# Designing a minibinder against a Nocardia PemK/MazF family toxin

The target was a type II toxin-antitoxin system PemK/MazF family toxin from Nocardia.

Target sequence: MTSAHPDAARPRQGEVWAFAPSIAGRAAPSSLGPDLVLVVSNSRDNAMLPHIAVLPVANAPATDLTVLLEVGDPRPGMTVDVTRGRTIPKRWLVSCEGSVTRKKMREVFAAEVQYRCPEPE

Starting binder sequence: MSDIEKFEKMFKEFKRLIKSGKASTKELKELHLRIYKVLKKIENKGIKDKDEKLIEKAAKLDEALAALLWKLRDYQREVGDDNN

The predicted pose of the binder on its target:
Amino acid sequence: MTSAHPDAARPRQGEVWAFAPSIAGRAAPSSLGPDLVLVVSNSRDNAMLPHIAVLPVANAPATDLTVLLEVGDPRPGMTVDVTRGRTIPKRWLVSCEGSVTRKKMREVFAAEVQYRCPEPE
Amino acid sequence: MSDIEKFEKMFKEFKRLIKSGKASTKELKELHLRIYKVLKKIENKGIKDKDEKLIEKAAKLDEALAALLWKLRDYQREVGDDNN
């Protein structure tokens, strides 16, 4: 179920959102590809700061570099791509699709850490 | 000093602080907010004046800031909480 947050000023870590890029209040072509994102920045910072960290959520095959959303998560069957993280303005968020489970969020963080781990000496 | 120059000065300072590793995450978050306020002033002036070049410039500055802010997540993981 898609819910309209009263505003997108306080997205919580673990929420999946539809988003729409805009420039000067006008819709802009998205160069990001996916229409959905998973919020990965912490909820306290999200409430305070105008930008949030997100990962794309897409209808794409599961790979070693993605995390499959399952029953209990928003959009089961879709995948989170831990290699294509970026920061976006909160004002691009349109509608909340719900939150992934705590277990799934831990899987996402683990996959992200594995991908971004510093190389050994 | 123009708002673009102010943005650029603060953006350089943000990069310097991240590279140094000595700023607290709280200091970096506060600087982020200040940079964003200047960015919004630039964008709002472009909108008010119907200055498409300025609007495009503001969008490019936003992209640069967003890319730099992604590195802030790596910084937070390396230095821990706000008291570092």

All structures and binding effects described here were computed, and none was measured.

## Contacts along helices 2 and 3

The first candidate put methionine in place of the binder's Glu43 and lysine in place of its Ala59, a pair computed to be strongly unfavorable. Glu43, on helix 2, had only grazed the target's Ala24 and Arg91, while Ala59, on helix 3, had rested against the target's Ile23. The candidate had no reliable bound pose. A long, charged lysine may fit poorly beside isoleucine, but the two effects could not be separated.

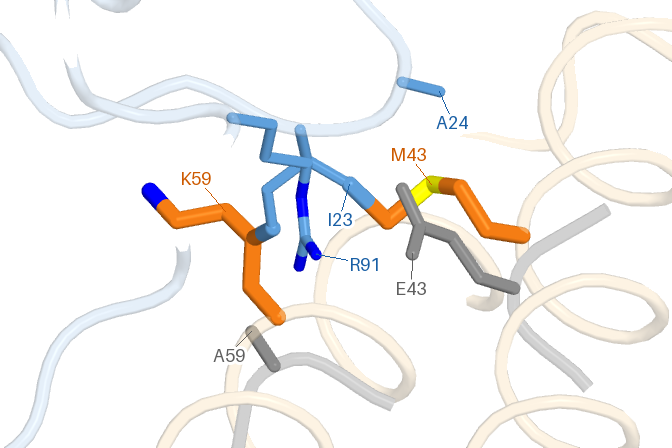
Methionine in place of Glu43 and lysine in place of Ala59 near the target's Ile23, Ala24 and Arg91, with old side chains in gray, new ones in orange and target residues in blue. Each close-up shows one of several predicted models, with close polar atoms joined by dashes; the text counts only contacts that most of the models share.

Alanine in place of both Leu33 and Arg77 was also computed to be highly unfavorable. The binder's Leu33 had packed against the target's Leu49, and its Arg77 had sat near the like-charged Arg116 of the target. No convincing complex emerged. Lost hydrophobic packing may have outweighed any relief from repulsion, though neither mutation was tried alone.

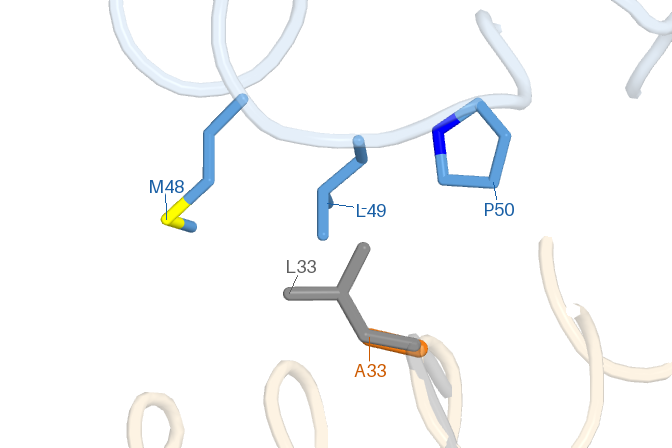
Alanine in place of Leu33, overlaid on the earlier pose, with the target's Met48, Leu49 and Pro50.

A single mutation, asparagine in place of Asp62, was computed to carry a large penalty. This helix 3 aspartate had formed a hydrogen bond with the target's His51 and a salt bridge with its Arg91. Asparagine has nearly the same shape but no charge, so the failure to find a dependable pose suggested that the charge mattered.

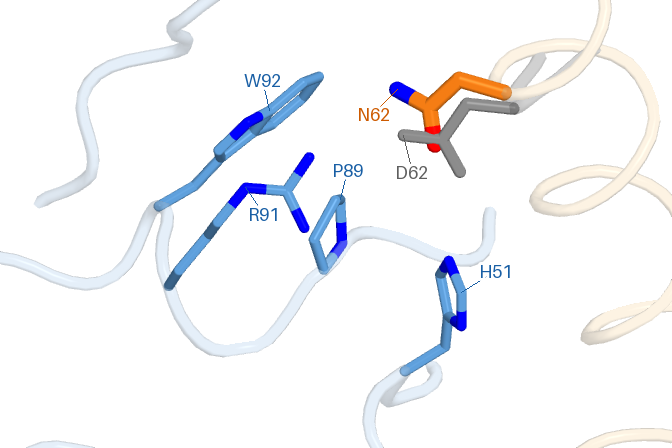
Asparagine in place of Asp62, overlaid on the earlier pose, with the target's His51, Pro89 and Arg91.

Threonine in place of Ala66, together with lysine in place of Arg73, was computed to be very unfavorable. The binder's Ala66 had lain against the target's Thr87 and made a backbone hydrogen bond to it. Its Arg73 had packed on the target's Val40 and paired with Glu112. With the pose left uncertain, crowding by the branched threonine and the shorter reach of lysine were both possible causes.

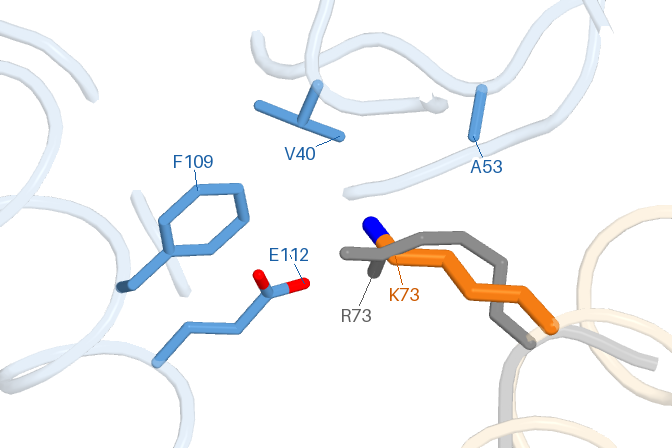
Lysine in place of Arg73, overlaid on the earlier pose, with the target's Val40, Ala53 and Glu112.

With glutamate in place of Tyr36, the computed effect was sharply unfavorable. The tyrosine ring on helix 2 had covered the target's Pro50 and His51, and without it no binding mode could be trusted. A flexible, charged side chain was probably a poor substitute for a flat aromatic face.

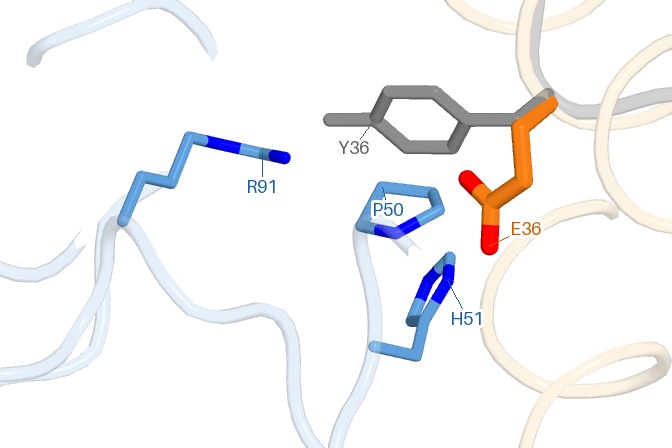
Glutamate in place of Tyr36, overlaid on the earlier pose, with the target's Pro50, His51 and Arg91.

The next candidate had glutamate in place of Ile55 and serine in place of Trp70, and was computed to be unfavorable. The binder's Ile55 had only brushed the target's Ile23, Ala24 and Arg26. Its Trp70 had packed across the target's Ala53, Gly85, Arg86 and Arg116, with a backbone hydrogen bond to Thr87. The new pose was unreliable. Serine could hardly fill the space of an indole ring, although the glutamate may also have contributed.

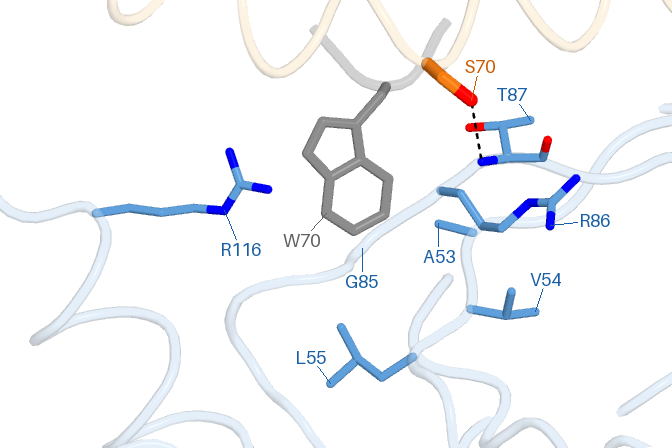
Serine in place of Trp70, with the target's Ala53, Gly85, Arg86, Thr87 and Arg116.

Tyrosine in place of Glu52 was computed to be strongly unfavorable. This helix 3 glutamate had formed a salt bridge with Arg26 in a target loop, which a neutral ring cannot do. The candidate gave no credible complex, suggesting that the charge pair helped hold the binder in position.

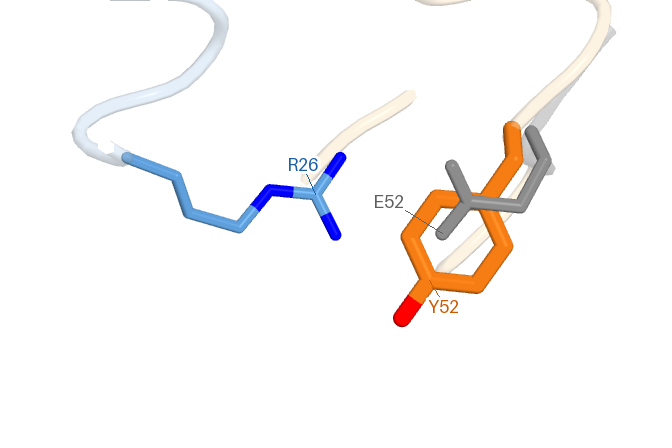
Tyrosine in place of Glu52, overlaid on the earlier pose, with the target's Arg26.

## Around the target's Asp45, His51 and Thr87

Phenylalanine in place of Tyr36, combined with tyrosine in place of Arg73, was computed to be strongly favorable. The binder's Phe36 kept the packing on the target's Pro50 and His51, so that contact did not appear to need a hydroxyl. At position 73, the old contacts with the target's Val40 and Glu112 gave way to packing on its Ser41, Asp45 and Ala53 and a hydrogen bond to Asp45. Nearby, the backbone hydrogen bond from the binder's Trp70 to the target's Thr87 disappeared and one from its Ala67 appeared, while Trp70 now packed on Thr87.

Tyrosine offers both a broad ring and a hydrogen bond donor, which plausibly suited this partly polar patch, but neither mutation was tested alone. Both were carried forward, and this candidate became the best design so far.

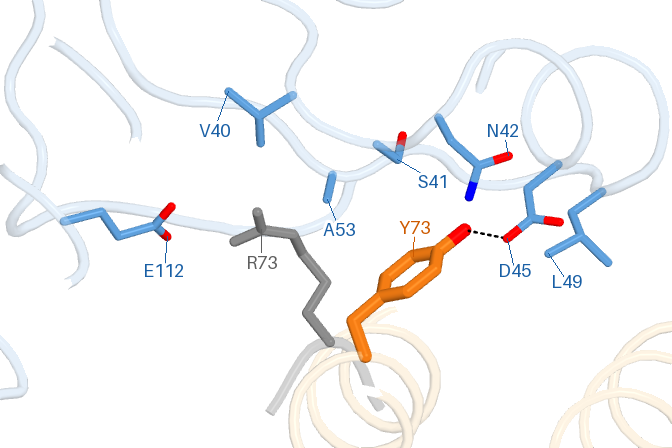
Tyrosine in place of Arg73, with the target's Val40, Ser41, Asp45, Ala53 and Glu112.

On that background, aspartate in place of Glu43 and alanine in place of Leu65 were computed to be very unfavorable. The binder's Glu43 had by then formed a salt bridge with the target's Arg91, and its Leu65 had packed on the target's His51. No trustworthy pose remained. Both mutations shortened a side chain, so either could have pulled a contact out of reach.

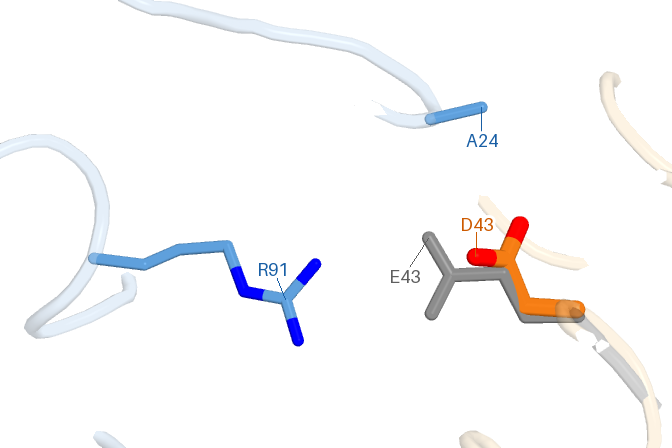
Aspartate in place of Glu43, overlaid on the earlier pose, with the target's Ala24 and Arg91.

Serine in place of Ala66 with glycine in place of Leu69 was computed to be highly unfavorable. The binder's Ser66 added hydrogen bonds to the target's Thr87 but lost alanine's packing on that residue and on His51. Leu69 had covered the same target residues, whereas glycine hardly reached Thr87. The binder's Tyr73 also moved from the target's Asp45 toward Val40 and Glu112, and the binder's Gln76 bonded to Asp45 instead. The new polar contacts apparently could not make up for the lost packing, and glycine may also have loosened the helix.

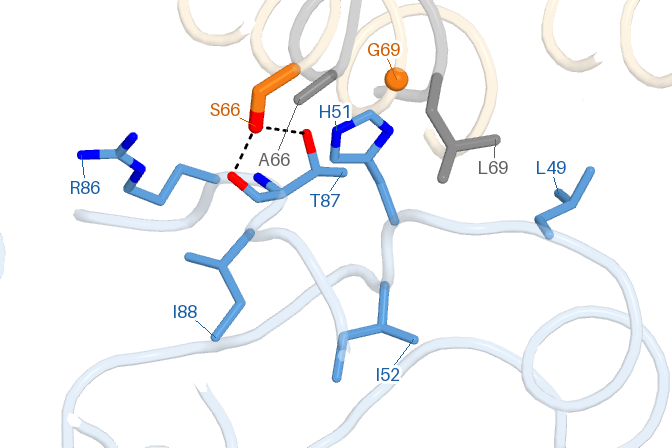
Serine in place of Ala66 and glycine in place of Leu69, with the target's Leu49, His51 and Thr87.

## Helix 1 and the target's Leu49, His51 and Arg116

Tyrosine in place of Phe14 was computed to be favorable. Neither side chain at this helix 1 position kept any steady contact with the target, so the contacts did not explain the gain. The mutation was carried forward into the best design so far.

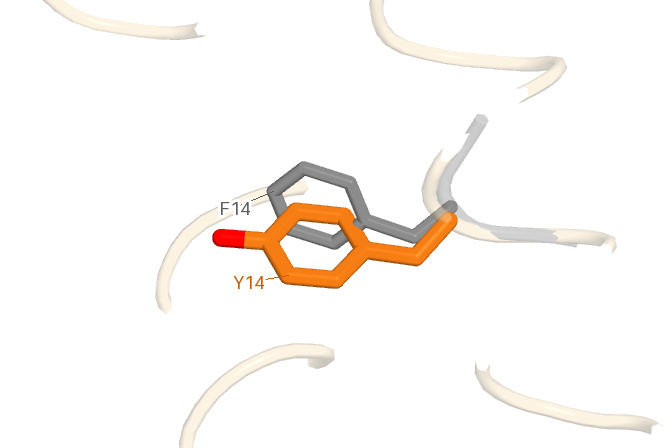
Tyrosine in place of Phe14, with no target residue near enough to be drawn.

For threonine in place of His32, the computed result was strongly unfavorable. The helix 2 histidine had packed on the target's Pro50 and hydrogen-bonded to its His51, whereas threonine touched only the target's Leu49. The binder's Phe36 also lost contact with His51, and its Leu69 with Leu49. Threonine was probably too short to replace the histidine, and the surrounding packing seemed to suffer with it.

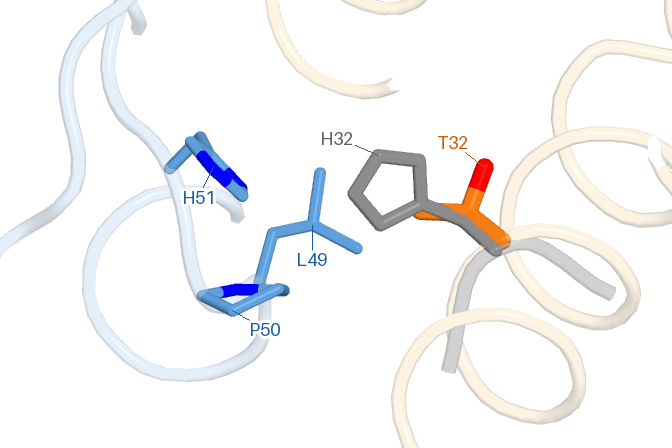
Threonine in place of His32, with the target's Leu49, Pro50 and His51.

Glutamate in place of Asp74 was computed to be neutral and was not kept. Both acids on helix 3 formed a salt bridge with the target's Arg116, which appeared to tolerate either length. The backbone hydrogen bond from the binder's Ala67 to the target's Thr87 vanished at no evident cost.

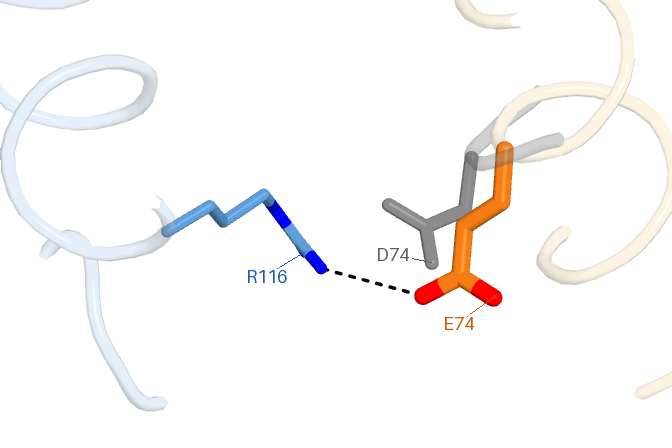
Glutamate in place of Asp74, with the target's Arg116.

The candidate with asparagine in place of Leu69 was computed to be very unfavorable. Leucine had packed on the target's Leu49, His51 and Thr87, and asparagine no longer reached Leu49. The binder's Ala66 lost its packing on Thr87, and its Tyr73 again traded the hydrogen bond to the target's Asp45 for one to Glu112. Since the same shift had appeared in the candidate with glycine here, a full hydrophobic side chain at position 69 probably helped seat its neighbors.

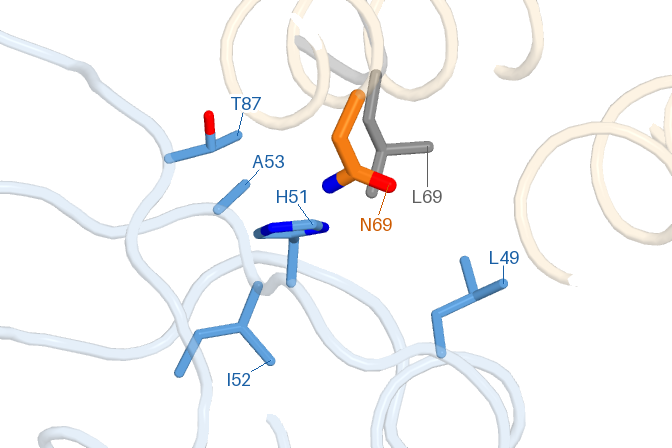
Asparagine in place of Leu69, with the target's Leu49, His51 and Thr87.

## The binder's outer surface and the interface edges

Aspartate in place of Lys15, paired with glutamate in place of Asp74, made no appreciable computed difference, and neither was retained. Position 15, on helix 1, had no lasting target contact with either charge. The binder's Glu74 kept the salt bridge to the target's Arg116 and also packed against it, without apparent benefit.

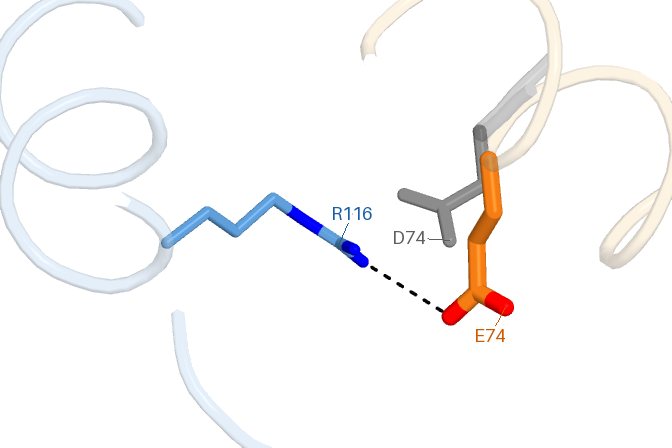
Glutamate in place of Asp74 in the double mutant, with the target's Arg116.

Glutamate in place of the binder's Asp49 was likewise computed to be neutral and was set aside. The mutation preserved the charge at a helix 2 position that had no steady hold on the target before or after.

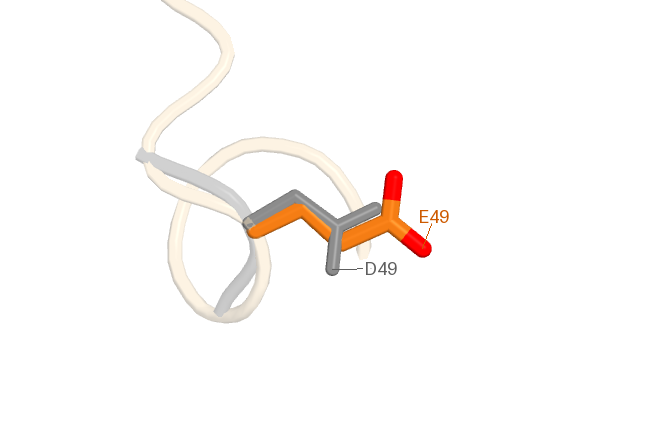
Glutamate in place of Asp49, with no target residue within drawing range.

Leucine in place of both Lys29 and Ala59 was computed to be strongly unfavorable. The binder's Lys29 had packed on the target's Asp45 and Leu49 and formed a salt bridge with Asp45, while its Ala59 had touched the target's Ile23. The candidate could not be placed with confidence. Leucine cannot pair with an acid, and it may have been too bulky at position 59, so either mutation could have been responsible.

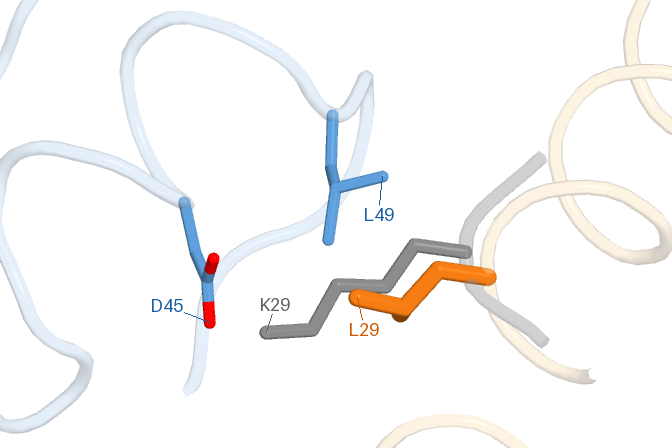
Leucine in place of Lys29, with the target's Asp45 and Leu49.

Glutamate in place of Arg34 left the computed outcome essentially unchanged and was not adopted. This helix 2 position made no persistent target contact with either charge. The bond from the binder's Ala67 to the target's Thr87 again disappeared, supporting the view that it was dispensable.

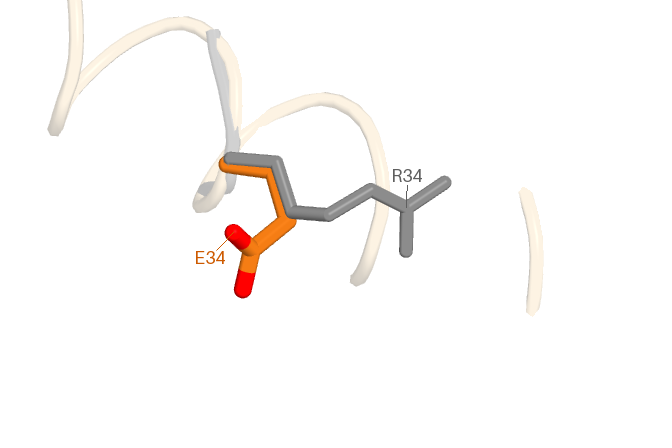
Glutamate in place of Arg34, with no target residue close enough to show.

## The resulting design and the interface as a whole

The best design overall had tyrosine in place of Phe14, phenylalanine in place of Tyr36 and tyrosine in place of Arg73. It was computed to be far more favorable than the starting binder, with a confidently predicted interface.

Final binder sequence: MSDIEKFEKMFKEYKRLIKSGKASTKELKELHLRIFKVLKKIENKGIKDKDEKLIEKAAKLDEALAALLWKLYDYQREVGDDNN

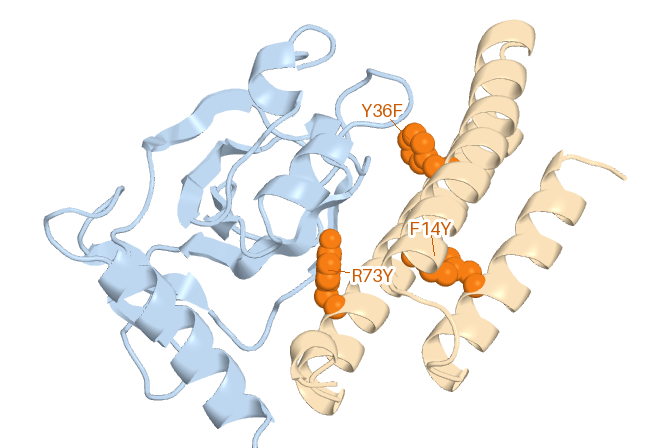
The whole final complex, with the target in pale blue, the binder in pale orange and the side chains that differ from the start as orange spheres.

The predictions favored close packing around the target's Leu49, Pro50, His51 and Thr87. On the binder, that meant a hydrogen-bonding histidine at 32, an aromatic ring at 36 and leucine at 69. Leu33, Leu65, Trp70 and the small Ala66 also covered this region, with Ala59 against the target's Ile23, though these were only changed in pairs. Tyr73, reaching the target's Asp45, was favored together with Phe36, and Tyr14 was favored for reasons the contacts did not reveal.

Around this core, the predictions favored complementary charges. The binder's Asp62 facing the target's Arg91 and its Glu52 facing Arg26 had the clearest support. Lys29 opposite the target's Asp45 and Glu43 near its Arg91 had less direct support, and either acid served at 74 opposite its Arg116. The changes to avoid were neutralizing Asp62 or Glu52, shortening His32, and putting a charge at 36 or a small or polar residue at 69. The mutations tried at binder positions 15, 34 and 49 had little predicted effect.